Side-chain replacements in a minibinder against NosL

The target is the nitrous oxide reductase accessory protein NosL from Neolewinella: MKNQVLSGFMSLLLTIFLCTCDRAHPVSIAYGMDQCEFCRMAIVEVNYGAELITEKGRVMKYDAAECMVNHLAQEEIAVQKLYAVPYDQPATLRPVDSLFFVIDASVRSPMGANLAAFSSEGALPKDVIPLDWATVAQMLTK

The starting design is a 77-residue minibinder: DRERERRELRQALRNQRPLAEVVRRYLEARERGEIPEAEDPEEAALQRVMAGMSEEELRRFNEAYQDRYRRYRELLQ

Backbone model:
């Protein structure tokens, strides 16, 4: 009885420890200082932007999500995590899997692909249908 | 395709120009101790980020914004 309880307690502690060790965190964009990894222009558009962290921990910053898509389409990169700046939460980075994407003529994105990310469905422009990241990546690669 | 690429580049230039003017005017107003009124949510968001910058950071940010606009024009020629 005691040995089974002690063994279960030790197993639970080990599991918790492993879960906390594997979290990736985005590195903030230094607007006006950081350059886009794809187009090499200074990152200045605070309502747009993206970041890629490789499995080896290299941080690549982009002036727009469309630049990140184009870079991924041109090179094989071992991706650990992808982030984008929500249009409605400027200068912040959120995992792309938690974001709602819009491609619409009214979106004035930095590189002209008309792509923006949003933090929630409630933040979307009216009369647009949100897309997930996987769909966006397919639509932008040619 | 060269025509498509030029069209997308012209669109990118048009997207940049209005906000580049916002940044320049904000820097000038802040040097006078003033805060310009934002006309839309994009201007308000940009001003919020700029408000957190030091004077040196803001000047550097404005230069980067103007340089990006110049580079779009050069690519179109």
């Amino acid at each position: 009885m005691k040995n089974q309880v002690l063994s279960g307690f030790m197993s639970l502690l080990l599991t918790i420890f492993l879960c906390t060790c594997d979290r990736a965190h985005p590195v903030s964009i230094a607007y006006g200082m950081d350059q886009c990894e794809f187009c090499r222009m200074a990152i200045v558009e605070v309502n747009y932007g993206a970041e890629l962290i490789t499995e080896k921990g290299r941080v690549m910053k982009y002036d727009a999500a469309e630049c990140m898509v184009n870079h991924l389409a041109q090179e094989e990169i071992a991706v650990q995590k992808l982030y984008a700046v929500p249009y409605d939460q400027p200068a912040t980075l959120r995992p792309v899997d938690s974001l709602f994407f819009v491609i619409d003529a009214s979106v004035r994105s930095p590189m002209g692909a008309n792509l923006a990310a949003f933090s929630s469905e409630g933040a979307l422009p009216k009369d647009v249908i949100p897309l997930d990241w996987a769909t966006v990546a397919q639509m932008l690669t040619k | 395709d060269r025509e498509r690429e030029r069209r997308e580049l012209r669109q990118a230039l048009r997207n940049q120009r209005p906000l580049a003017e916002v940044v320049r005017r904000y820097l000038e107003a802040r040097e006078r101790g003033e805060i310009p009124e934002a006309e839309d949510p994009e201007e308000a968001a940009l001003q919020r980020v700029m408000a957190g910058m030091s004077e040196e950071e803001l000047r550097r940010f404005n230069e980067a914004y103007q340089d990006r606009y110049r580079r779009y024009r050069e690519l179109l020629q």

The site consists of target loops and includes nonpolar Met41, Val44, Pro90 and Met111, aromatic Tyr87, acidic Glu45 and Asp63, and basic Arg108. Three binder helices face it. All structures and outcomes here come from computation, not measurement. Replacements are always in the binder, and each design is built from and compared with the best design so far.

1. Asparagine 15 to aspartate, valine 22 to arginine, arginine 68 to tyrosine. Asn15 touches target Arg108 and hydrogen-bonds to target Ser109's backbone; Val22 has no steady contact. Arg68 meets target Met41, Ala42's backbone and, through a salt bridge, Asp63. Are these worth keeping? Result: No, predicted binding declines sharply. The binder cannot be placed reliably, perhaps because polar contacts on two helices are disturbed together.

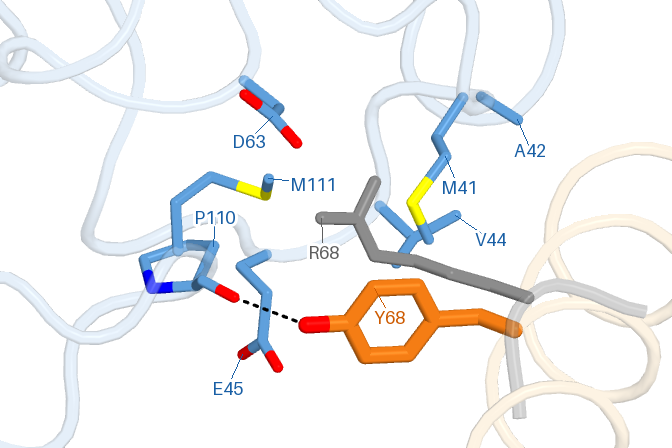
Arginine 68 to tyrosine near target Met41, Ala42 and Asp63, with the old side chain gray, the new one orange and target residues blue. Here and below, any dashes link polar atoms that lie close in one sampled model; some don't hold up in repeat predictions, and the text doesn't count them.

2. Alanine 12 to isoleucine, tyrosine 65 to threonine. Ala12 rests on target Met111; Tyr65 touches target Val44 and hydrogen-bonds to target Glu45. Would the binder bind better or worse? Result: Better, as predicted, and both replacements carry forward. Ile12 and Thr65 keep the nonpolar contacts, while hydrogen bonds from positions 15 and 65 disappear. Binder Leu19 now reaches target Val44 and Glu45, and binder Val49 reaches target Ala91, suggesting a slightly different seating.

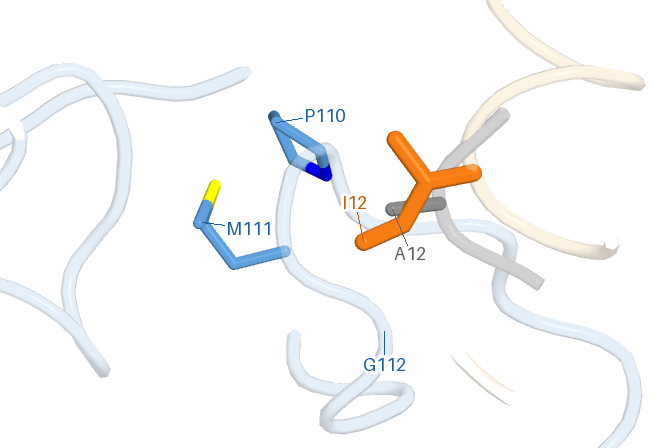
Alanine 12 to isoleucine beside target Pro110, Met111 and Gly112.

3. Glutamine 16 to threonine, glutamate 42 to proline, alanine 45 to phenylalanine. Gln16 hydrogen-bonds to target Glu45, Glu42 does so to target Tyr87, and Ala45 grazes target Pro90. Good or bad for binding? Result: Very bad, by prediction, with no dependable binding position. Proline's side chain cannot hydrogen-bond, and phenylalanine may crowd the target loop.

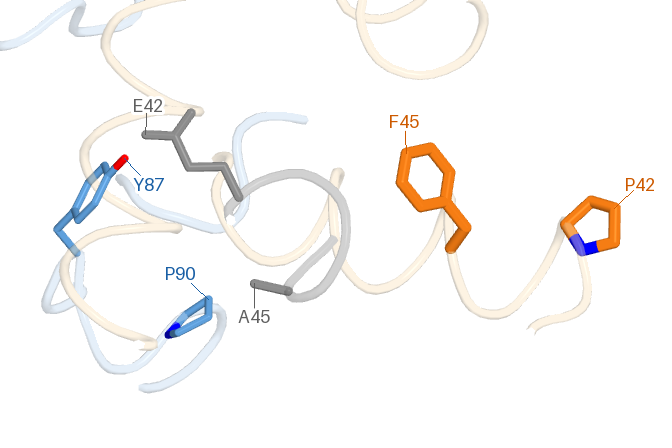
Glutamate 42 to proline and alanine 45 to phenylalanine, overlaid on the earlier pose near target Tyr87 and Pro90.

4. Glutamine 11 to leucine, arginine 68 to tryptophan. Gln11 brushes target Arg108; Arg68 contacts target Met41, Ala42 and Asp63. Better binder, worse binder, or equivalent? Result: A much worse predicted binder. Leu11 has no steady partner. Trp68 keeps Met41 and the Ala42 backbone bond and adds target Val44, but loses the salt bridge. A bulky ring may suit this partly acidic spot poorly.

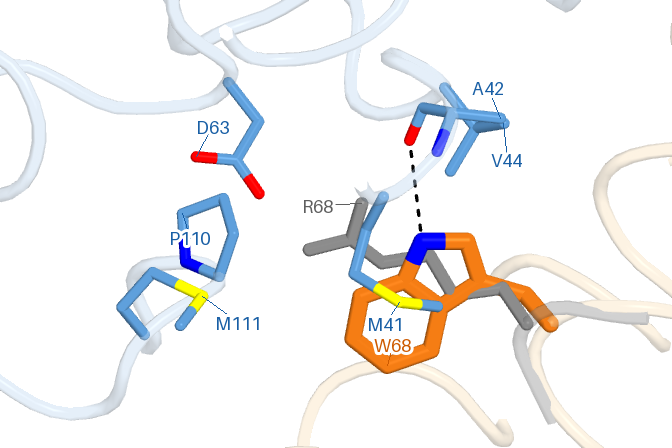
Arginine 68 to tryptophan among target Met41, Ala42, Val44 and Asp63.

5. Glutamate 42 to aspartate, arginine 68 to serine. Glu42 touches and hydrogen-bonds to target Tyr87; Arg68 reaches target Met41, Ala42 and Asp63. Are these worth adopting? Result: Not especially; computed binding barely changes, and neither is kept. Asp42 retains Tyr87, Ser68 only skims target Met41 and Val44, and binder Gln11 gains a hydrogen bond to target Asn114. The salt bridge appears dispensable in this combination.

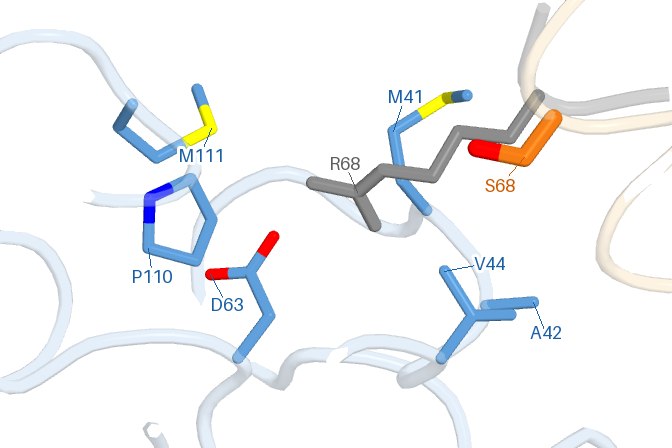
Arginine 68 to serine near target Met41, Val44 and Asp63.

6. Asparagine 15 to serine, glutamate 42 to proline. Asn15 lies against target Arg108, and Glu42 hydrogen-bonds to target Tyr87. Would binding be stronger or weaker? Result: Far weaker, the prediction indicates, and the binder's placement is uncertain. Proline again removes the acid facing Tyr87, though the shorter serine could also be responsible.

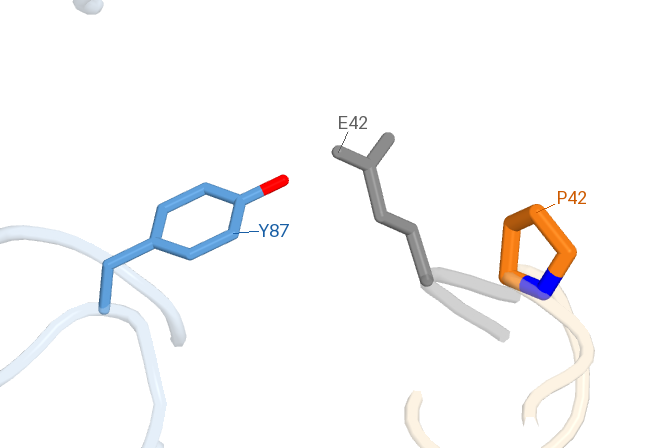
Glutamate 42 to proline, overlaid on the earlier pose beside target Tyr87.

7. Glutamate 42 to aspartate, threonine 65 to tyrosine, arginine 68 to lysine. Glu42 hydrogen-bonds to target Tyr87, Thr65 touches target Val44, and Arg68 meets target Met41, Ala42 and Asp63. Good or bad for binding? Result: Good, by prediction, and all three carry forward. Asp42 keeps the hydrogen bond and Tyr65 keeps Val44. Lys68 preserves arginine's contacts and adds a salt bridge to target Glu45, which may outweigh contacts lost by binder Leu19 and Arg60. Its own share cannot be isolated.

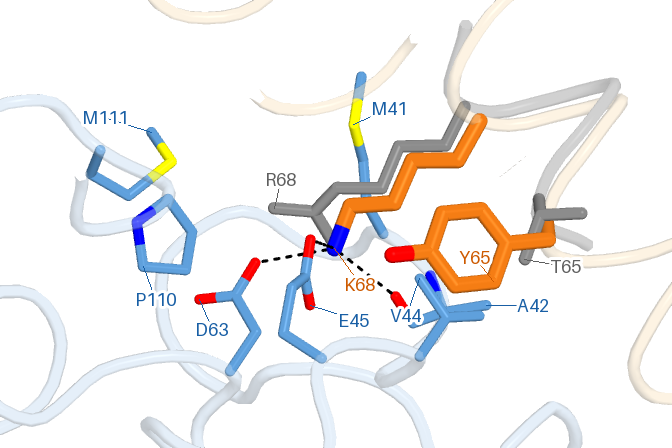
Arginine 68 to lysine and threonine 65 to tyrosine near target Val44, Glu45 and Asp63.

8. Asparagine 15 to histidine, arginine 71 to methionine, leucine 75 to alanine. Asn15 hydrogen-bonds to the backbone of target Arg108 and Ser109; Arg71 lies against target Met41, which Leu75 grazes. Is this binder better, worse or equivalent? Result: Worse, as modelled. His15 keeps Arg108 but loses Ser109, Met71 keeps Met41, and Ala75 falls out of reach. Binder Tyr65 gains a hydrogen bond to target Glu45 while binder Lys68 loses that salt bridge, possibly a poor trade.

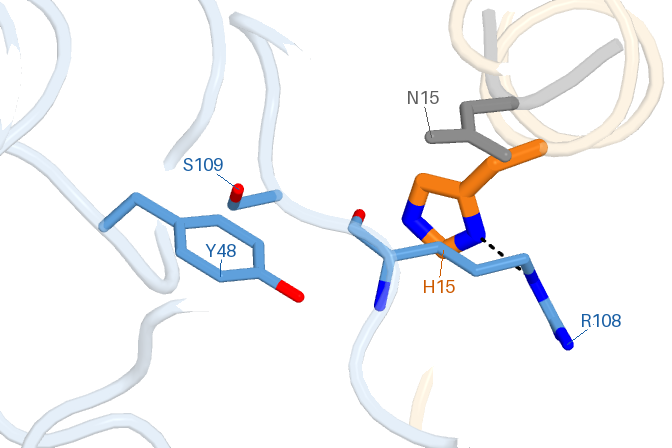
Asparagine 15 to histidine beside target Arg108 and Ser109.

9. Isoleucine 12 to methionine, alanine 45 to proline, arginine 60 to methionine. Ile12 touches target Pro110 and Met111, Ala45 touches target Pro90, and Arg60 skims target Gly32 and Met33. Are these worth keeping? Result: No, expected binding drops steeply. Met12 and Pro45 keep their partners and Met60 settles against Met33, but binder Asp42 loses its bond to target Tyr87. Proline may distort the second helix, which carries that aspartate.

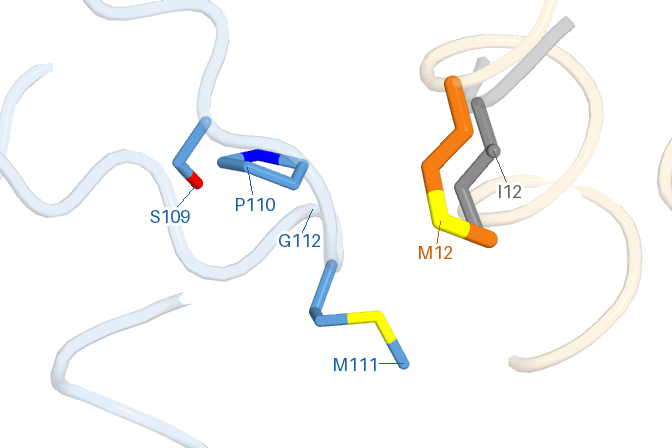
Isoleucine 12 to methionine beside target Pro110 and Met111.

10. Phenylalanine 61 to leucine, arginine 71 to lysine. Phe61 sits against target Tyr31 and Val44, and Arg71 against target Met41. Would the binder hold better or worse? Result: Much worse, by prediction. Both new residues keep those partners, and binder Tyr65 even gains contacts with target Glu45 and Val44's backbone. The contacts do not explain the decline.

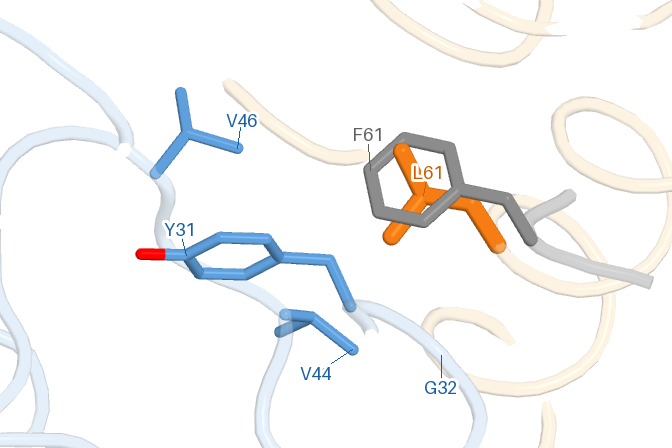
Phenylalanine 61 to leucine near target Tyr31 and Val44.

11. Aspartate 42 to leucine, alanine 45 to tyrosine. Asp42 hydrogen-bonds to target Tyr87; Ala45 rests on target Pro90. Good or bad for binding? Result: Very bad, as computed. Leu42 touches target Asn47 instead, and Tyr45 finds no steady partner. Leucine cannot supply the hydrogen bond, and tyrosine may not fit where alanine does.

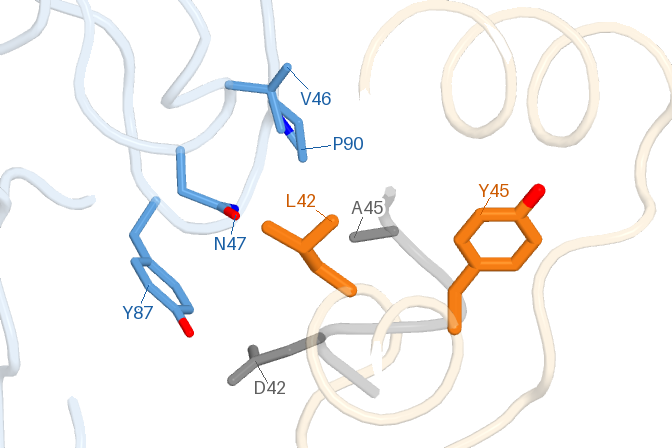
Aspartate 42 to leucine and alanine 45 to tyrosine near target Asn47, Tyr87 and Pro90.

12. Glutamate 8 to isoleucine, isoleucine 12 to alanine, glutamate 55 to proline. Neither glutamate contacts the target steadily; Ile12 touches target Pro110 and Met111. Better binder, worse binder, or equivalent? Result: A better predicted binder, so all three carry forward. Ile8 brushes target Met111 and Gly112, Ala12 keeps Met111, and Pro55 stays clear of the target. These modest changes leave the gain unexplained, although proline might steady the start of the third helix.

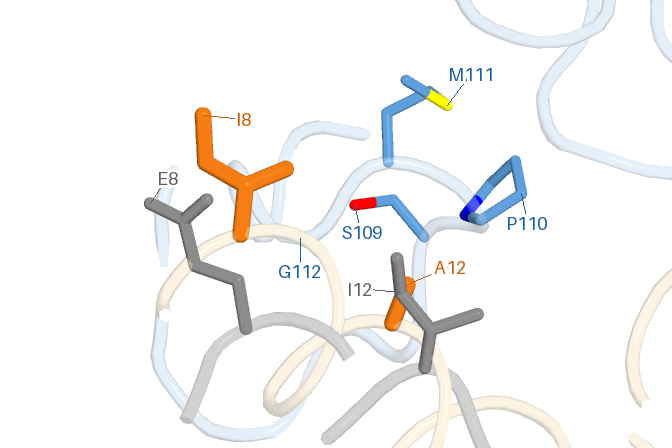
Isoleucine 12 to alanine and glutamate 8 to isoleucine near target Met111 and Gly112.

13. Asparagine 15 to glutamate, leucine 19 to aspartate, lysine 68 to valine. Asn15 hydrogen-bonds to target Ser109 and Asn114, Leu19 grazes target Arg108, and Lys68 forms salt bridges with target Glu45 and Asp63. Are these worth adopting? Result: No, predicted binding falls sharply, and no reliable complex emerges. Removing lysine while adding acids probably suits the target's acidic patch poorly.

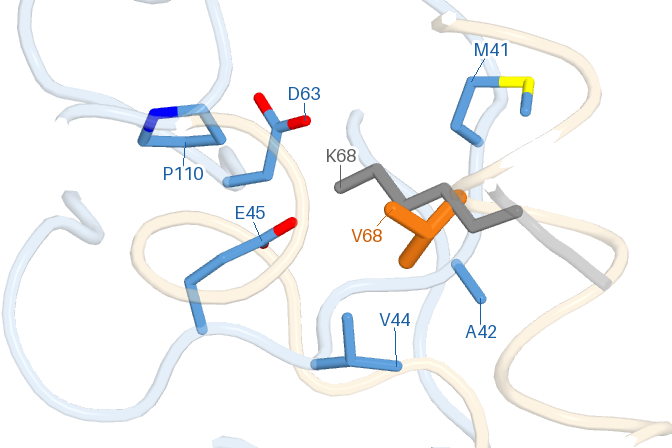
Lysine 68 to valine, overlaid on the earlier pose near target Glu45 and Asp63.

14. Leucine 19 to threonine, tyrosine 65 to tryptophan. Leu19 brushes target Arg108, and Tyr65 lies on target Val44. Would binding be better or worse? Result: Far worse, as modelled. Thr19 has no steady contact, while Trp65 adds target Glu45 and a bond to Val44's backbone. Binder Gln11, Asn15 and Gln16 all lose contacts, suggesting that the first helix shifts.

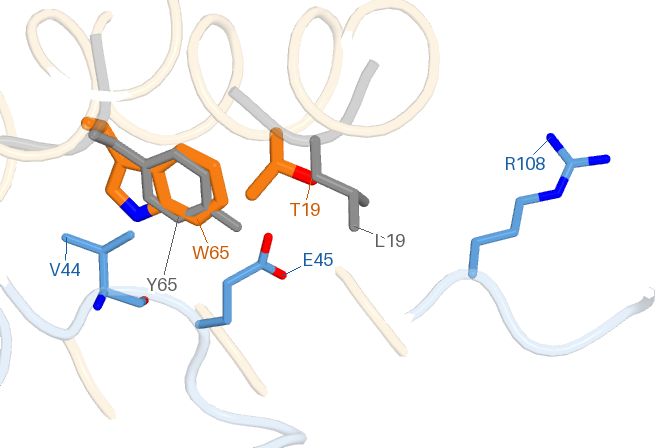
Tyrosine 65 to tryptophan and leucine 19 to threonine near target Val44, Glu45 and Arg108.

15. Alanine 45 to tryptophan, arginine 48 to histidine. Both old residues touch target Pro90, and Arg48 hydrogen-bonds to target Asp88's backbone. Good or bad for binding? Result: Very bad, by prediction. Trp45 spreads across target Asn47, Tyr87 and Pro90, but His48 loses hold, and binder Gln16, Pro41 and Asp42 shed contacts. The large ring may displace its neighbours.

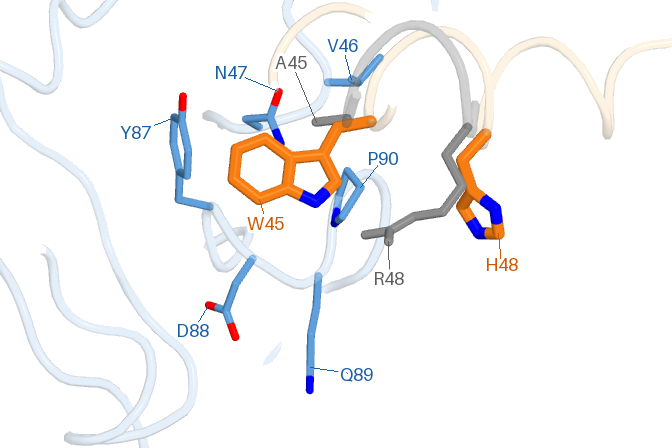
Alanine 45 to tryptophan and arginine 48 to histidine near target Tyr87, Asp88 and Pro90.

16. Aspartate 42 to isoleucine, arginine 48 to asparagine, tyrosine 65 to tryptophan. Asp42 hydrogen-bonds to target Asn47, Tyr48 and Tyr87 and pairs with target Arg108. Arg48 meets target Asp88 and Pro90; Tyr65 touches target Val44. Is this binder better, worse or equivalent? Result: Much worse, as computed. Ile42 still touches Tyr87 and Arg108, Asn48 loses contact, and Trp65 adds target Glu45. Losing aspartate's polar network probably contributes, and binder Asn15 and Gln16 also lose hydrogen bonds.

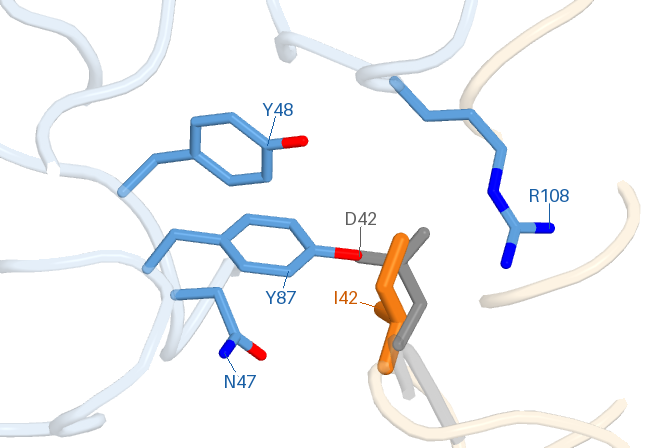
Aspartate 42 to isoleucine among target Asn47, Tyr48, Tyr87 and Arg108.

The overall best is design 12, which has a confidently modelled interface and is predicted to bind far better than the start. Its net replacements are Ile8, Asp42, Pro55 and Lys68: DRERERRILRQALRNQRPLAEVVRRYLEARERGEIPEAEDPDEAALQRVMAGMSPEELRRFNEAYQDKYRRYRELLQ

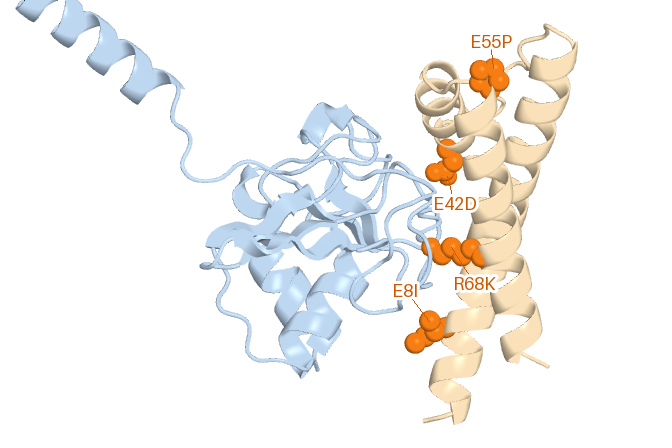
The final complex, with the target pale blue, the binder pale orange and side chains that differ from the start as orange spheres.

What does this target want? Since replacements always come in groups, preferences at single positions are inferences. The predictions favor an acid at binder position 42, facing target Tyr87 and Arg108, and lysine at 68, facing target Glu45 and Asp63, although serine there is tolerated in one combination. They also favor binder Asn15 and Arg48 for hydrogen bonds to the target's backbone.

For nonpolar contact, they favor alanine at binder position 45 against target Pro90, phenylalanine at 61 against target Tyr31 and Val44, and tyrosine or threonine at 65 against Val44. Alanine or isoleucine serves at 12, beside target Met111. They disfavor designs with proline or nonpolar residues at 42, proline or aromatic rings at 45, tryptophan at 65, and aromatic rings or valine at 68.